Editing a nanobody against a SMODS sensor domain

The binder covers a patch of loops and strands on an Adenylyl/Guanylyl and SMODS C-terminal sensor domain-containing protein from Betaproteobacteria, where charged side chains mingle with aromatic rings and proline. All structures and binding effects here are computed estimates that would need testing in the laboratory.

Target: MPKGFNRLPHMHRPKWREATNSKLTINLNAQLYSEQYGQLIRSTKTLEPCSPGYWLRFNATSKVGSPFPDTYKVMWRVTNTDVAAKNANALRGEFYNSHDPWVRWERLSYRGVHMVEAFLIRRSDKVLLGESDPFYVVIE

Starting nanobody: EVQLVESGGGLVQAGGSLRLSCAASGSIISDNTMGWYRQAPGKQRVVVASIKSNGRTEYSNSVKGRFTISRDNAKNTVYLQMNSLKPEDTAVYYCWLKDIDGDFYWGQGTQVTVSS

Residues are numbered sequentially along each chain, not by an antibody scheme. Every edit is in the binder, and each variant is made from, and compared with, the best design so far.

Q: K98, in the binder's CDR3 loop, hydrogen-bonds to the backbone of target S98. How does K98→R affect the predicted favourability of binding?

A: It goes down, so the starting design stays. Arginine bonds to the backbone of target H99 instead, and binder W106 loses contact with target P69. The charge is preserved, but the larger tip may fit less well.

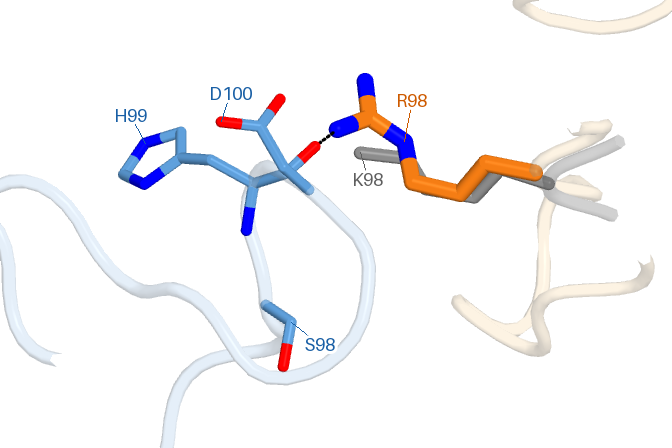
K98→R beside target S98, H99 and D100, with the old side chain gray, the new one orange and the target's residues blue. In every panel, a dashed line is a polar contact in that particular model; the text counts only contacts that most of the models share.

Q: Binder Y59 in CDR2 and I100 in CDR3 have no steady target contact, while D103 in CDR3 forms salt bridges with target K73 and R123. What is the expected outcome of Y59→I, I100→T and D103→W together?

A: Probably improved binding, and all three edits are carried forward. W103 lies against target Y72, K73, I121, R122, R123 and K126. Binder I59 only grazes target Y37, and T100 makes no steady contact. A broad ring plausibly suits the long hydrocarbon stems of lysine and arginine, though no edit can be credited separately.

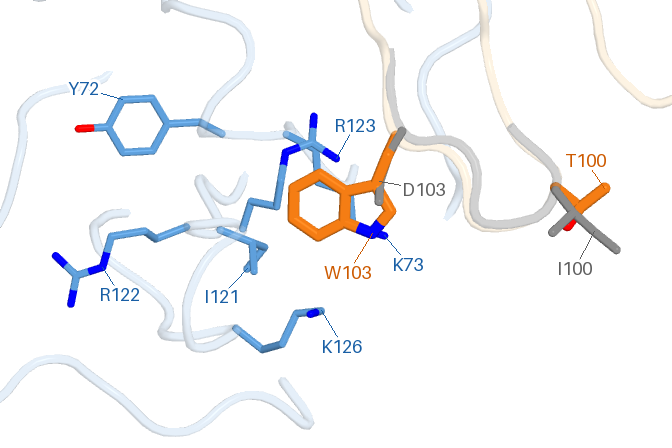
D103→W and I100→T, with target Y72, K73, I121, R122, R123 and K126.

Q: Binder Y105, in CDR3, rests against target R123 and hydrogen-bonds to it. Is Y105→S predicted to be good or bad for binding?

A: Good, and this becomes the best design so far. Serine only brushes target D70 and R123. Lost contacts do not explain a gain, but a small side chain may leave R123 more room to settle against binder W103.

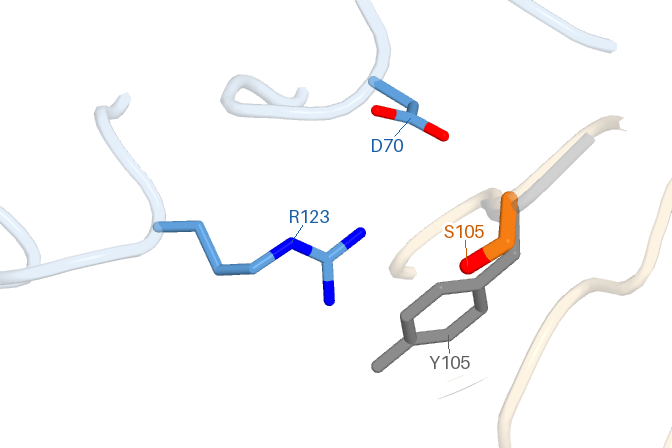
Y105→S beside target D70 and R123.

Q: Binder E58, in CDR2, lightly touches target Y37. Does E58→L make the modelled binder stickier?

A: No, about equally sticky, and the edit is not kept. Leucine meets target Q36 and Y37, and binder S50 gains a hydrogen bond to that tyrosine. Meanwhile, binder framework residues Q44 and R45 lose their hydrogen bonds to target R57, and Q44 its bond to target Q31. The gains and losses may cancel.

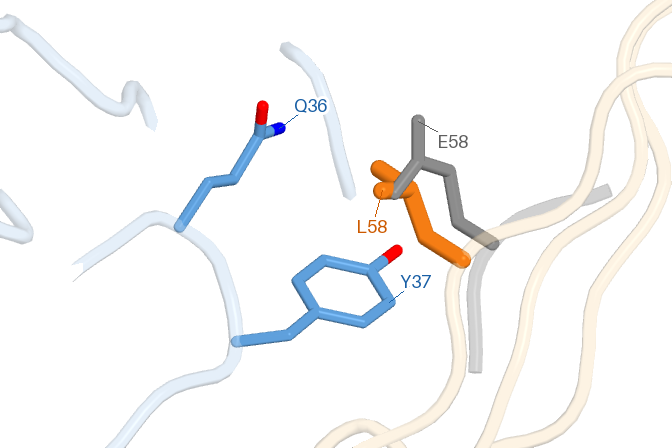
E58→L beside target Q36 and Y37.

Q: Binder F104, in CDR3, sits against target S98, D100 and P101, and its backbone bonds to target R123. True or false: F104→I is predicted to cost some binding.

A: True, and the predicted loss is large, so F104 stays. The variant has no reliable placement on the target. Isoleucine is also hydrophobic, but its branched shape probably cannot replace a flat ring against this proline-containing loop.

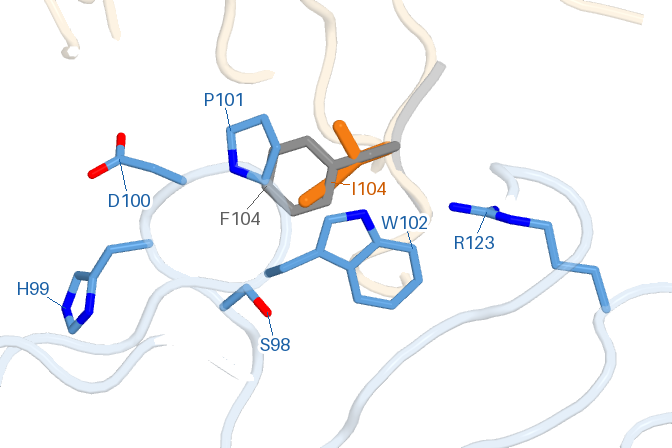
F104→I with target S98, H99, D100, P101, W102 and R123.

Q: Binder E58 makes only glancing contact with target Y37. What does E58→V do to the computed favourability of binding?

A: It is essentially unaffected, and glutamate stays. Valine rests against the target tyrosine, but a small hydrophobic contact here seems to add little.

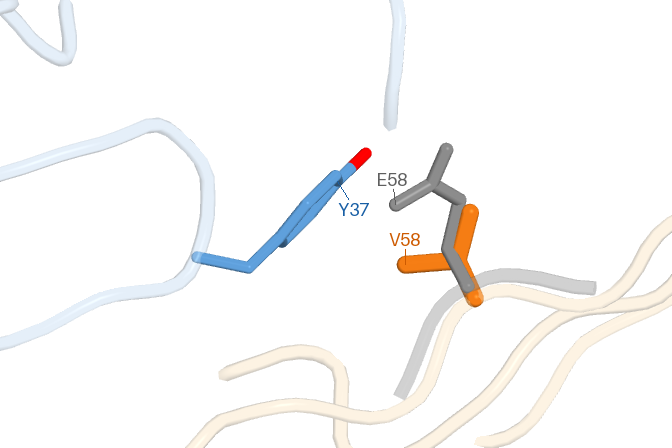
E58→V beside target Y37.

Q: Binder E58 grazes target Y37, G102 in CDR3 grazes target K73 and N97, and F104 lies on the target's S98–P101 loop. What is expected of E58→P, G102→S and F104→M?

A: Probably much diminished binding, so none is kept. No dependable bound arrangement emerges. Losing the F104 ring could be enough, given the isoleucine result, but proline and serine also restrict the backbone and may share the blame.

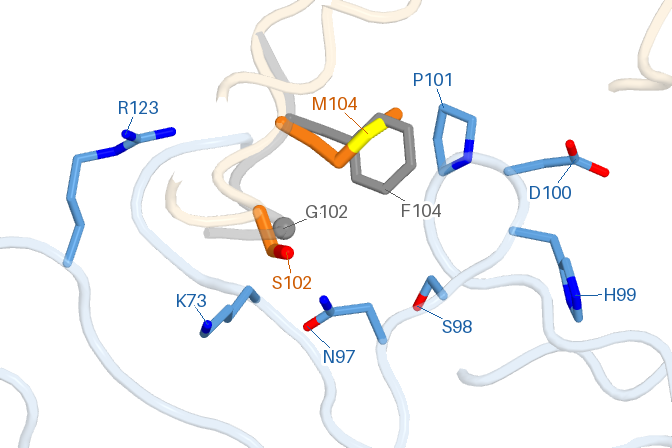
F104→M and G102→S laid onto the earlier design's pose, with target K73, N97, S98, D100, P101 and R123.

Q: Binder R56 in CDR2 has no steady contact, D101 in CDR3 bonds through its backbone to target K73, and W103 covers the target patch around K73 and R123. Good or bad for predicted binding: R56→S, D101→S and W103→N?

A: Very bad, and the variant is dropped. Its position on the target is uncertain. Small, polar asparagine cannot cover what tryptophan does, which is a likely cause, although the edits are not separated.

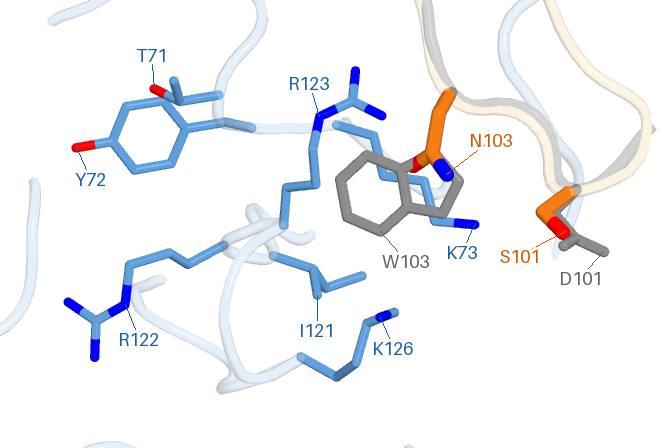
W103→N and D101→S laid onto the earlier design's pose, with target Y72, K73, I121, R122, R123 and K126.

Q: Binder E58 just reaches target Y37. Is E58→D predicted to make the binder stickier?

A: No, about equally sticky, so nothing changes. Aspartate sits against the target tyrosine, as leucine and valine do. With acidic and hydrophobic residues faring alike, this position appears tolerant.

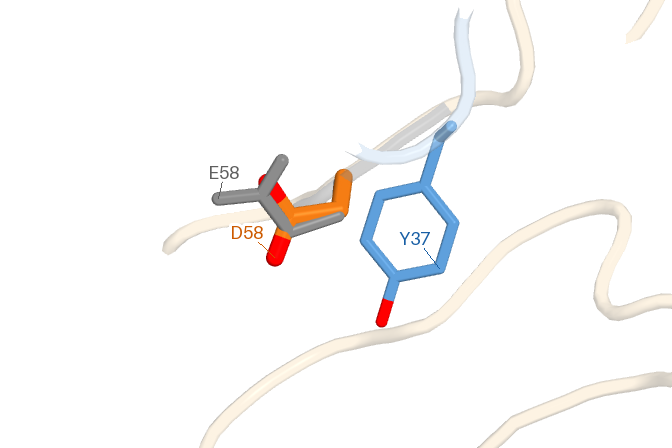
E58→D beside target Y37.

Q: Binder D101 bonds to target K73, W103 spreads over target K73 and R123, and F104 rests on target P101 and its neighbours. True or false: D101→S, W103→Y and F104→W would cost binding in the prediction.

A: True, much of the predicted binding is lost, and the edits are discarded. No trustworthy complex results. Both rings are replaced by other rings, so size and shape may matter beyond aromatic character, though the serine could also contribute.

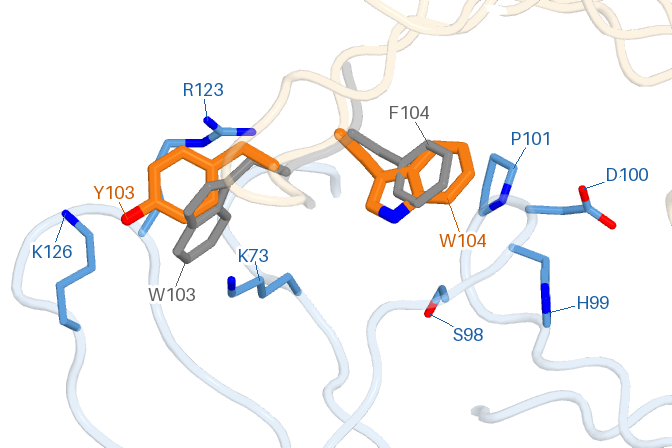
W103→Y and F104→W laid onto the earlier design's pose, with target K73, S98, D100, P101, R123 and K126.

Q: Binder G102 skims target K73 and N97. How does the predicted favourability of binding respond to G102→L?

A: It falls steeply, and glycine stays. The binder no longer settles convincingly on the target. Glycine may allow a backbone turn or a close approach that a side chain obstructs, which would also fit the variant containing G102→S.

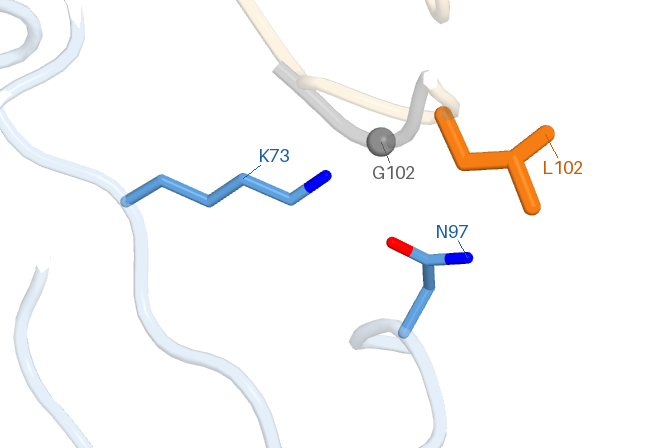
G102→L beside target K73 and N97.

Q: Binder D101 makes a backbone hydrogen bond to target K73. What binding outcome is expected from D101→E?

A: Probably unchanged binding, so aspartate remains. Glutamate makes the same bond. Because it comes from the backbone, a longer side chain presumably matters little.

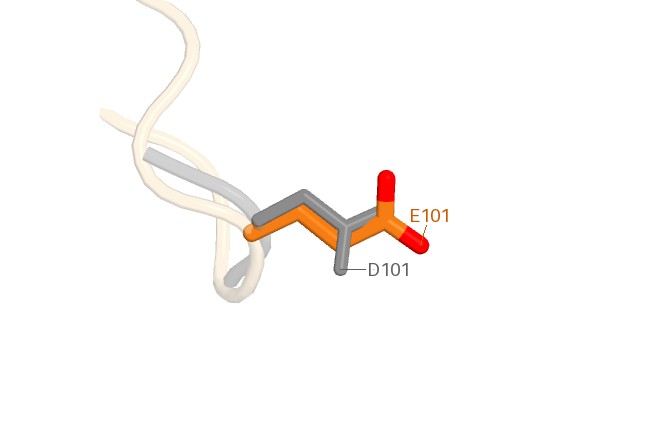
D101→E, with no target residue close enough to be drawn.

Q: Binder E58 brushes target Y37, D101 bonds to target K73, and W103 lies across target Y72, K73, I121, R122, R123 and K126. Are E58→N, D101→L and W103→F good or bad for modelled binding?

A: Bad, and they are set aside. N58 rests on target Y37 and L101 keeps the backbone bond. F103 still reaches target K73, R123 and K126, but not Y72, I121 or R122. The smaller footprint is the likeliest reason, though it is not tested alone.

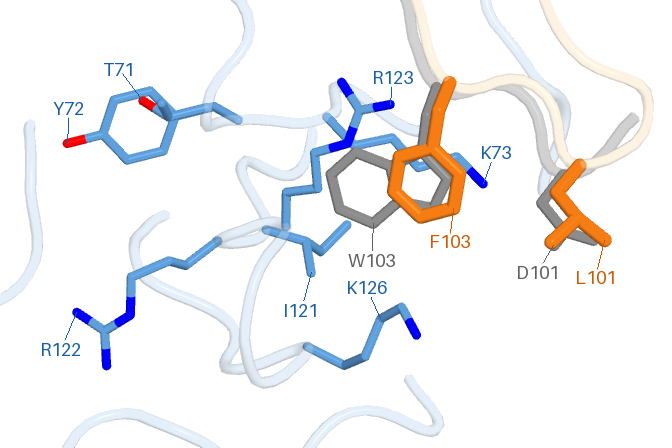
W103→F and D101→L, with target Y72, K73, I121, R122, R123 and K126.

Q: Binder S105 has slight contact with target D70 and R123. Should S105→N make the binder stickier, by prediction?

A: No, far less sticky, so serine stays. Asparagine hydrogen-bonds to target R123, while binder Q44 and R45 lose their bonds. Those also vanish with E58→L at no net cost, so they are a weak explanation. Tyrosine and asparagine both bond to R123 and both trail serine, suggesting that this arginine is better left room.

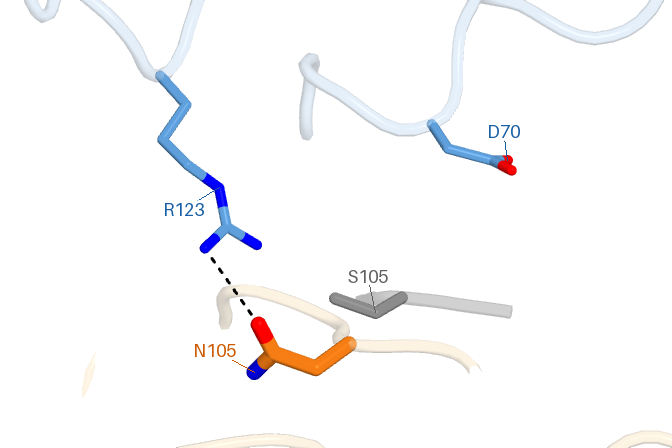
S105→N beside target D70 and R123.

Q: Binder E58 skims target Y37, W96 at the base of CDR3 rests on target P101, and F104 lies against the same target loop. True or false: E58→D, W96→F and F104→L are expected to cost binding.

A: True, the expected loss is severe, and none is retained. The variant cannot be placed with confidence. E58→D is neutral alone, so suspicion falls on the two edits that shrink the cover over target P101.

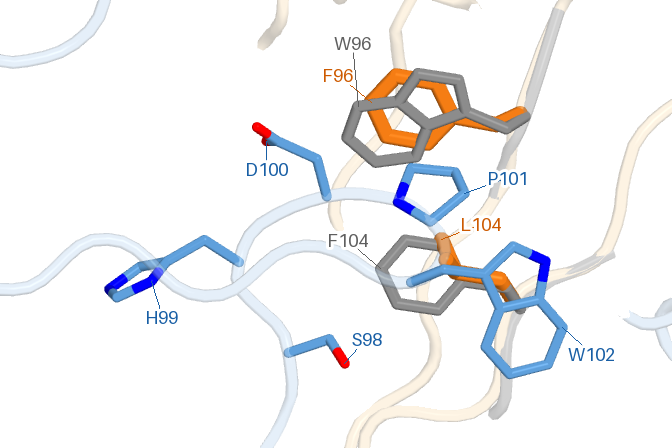
F104→L and W96→F laid onto the earlier design's pose, with target S98, H99, D100, P101 and W102.

Q: Binder W96 presses on target P101. How is the computed favourability of binding affected by W96→F alone?

A: It drops sharply, and tryptophan stays. Phenylalanine has no steady target contact, and the bonds from binder Q44 and R45 disappear. Proline packs well against aromatic faces, and the smaller ring probably falls short of it.

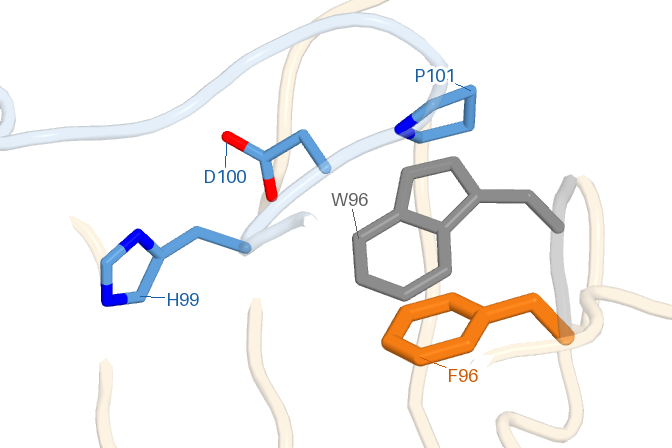
W96→F beside target H99, D100 and P101.

Q: Binder K98 donates a hydrogen bond to the backbone of target S98. What is the expected outcome of K98→H?

A: Probably greatly diminished binding, so the edit is rejected. No reliable bound structure is found. A short, rigid, polar ring may neither reach the target backbone nor pack comfortably here.

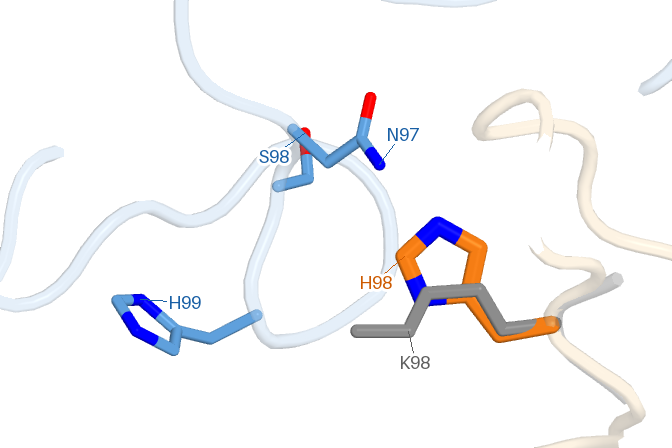
K98→H beside target N97, S98 and H99.

Q: Binder K98 meets the target through its bond to the S98 backbone. Good or bad for predicted binding: K98→I?

A: Good, and the edit is kept. Isoleucine gives up that bond and nestles against target S98, D100 and P101. Binder S50 gains a hydrogen bond to target Y37 and binder E58 reaches target Q36, while the Q44 and R45 bonds are lost. Compact hydrophobic packing seems to suit this loop better than the polar groups of lysine, arginine or histidine.

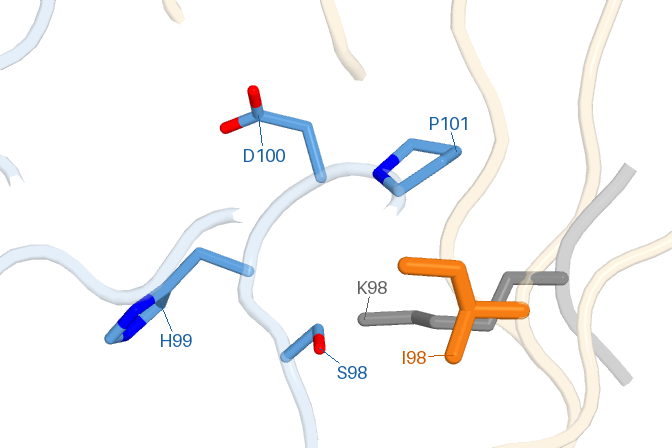
K98→I beside target S98, H99, D100 and P101.

That variant is the best overall, carrying Y59→I, K98→I, I100→T, D103→W and Y105→S. It is predicted to bind far better than the starting design, with a confidently modelled interface.

Final nanobody: EVQLVESGGGLVQAGGSLRLSCAASGSIISDNTMGWYRQAPGKQRVVVASIKSNGRTEISNSVKGRFTISRDNAKNTVYLQMNSLKPEDTAVYYCWLIDTDGWFSWGQGTQVTVSS

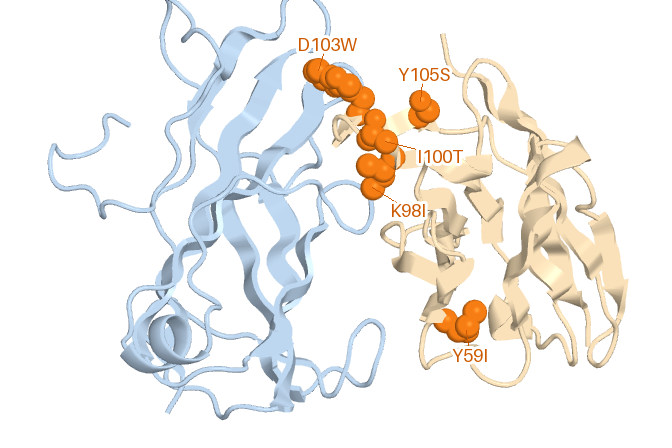
The whole final complex, with the target pale blue, the binder pale orange and the side chains that differ from the start as orange spheres.

Q: What does this target want from a binder?

A: The predictions favor close, mostly hydrophobic packing around target P101, supplied by tryptophan at binder 96, isoleucine at 98 and phenylalanine at 104, with support from framework W106. Over target K73 and R123, they favor a broad tryptophan at binder 103, although that position is only ever edited alongside others. They also favor glycine at binder 102 and a small serine at 105.

Binder 101 contributes a backbone bond and accepts either acidic residue, while binder 58 tolerates several side chains. Nearby, target Y37 is held by binder V47, S50 and N61, and target E35 forms a salt bridge with binder K64, though none of these binder positions is varied.

The predictions argue against replacing the rings at binder 96, 103 and 104, adding a side chain at 102, placing arginine or histidine at 98, or enlarging 105 to gain a hydrogen bond to target R123.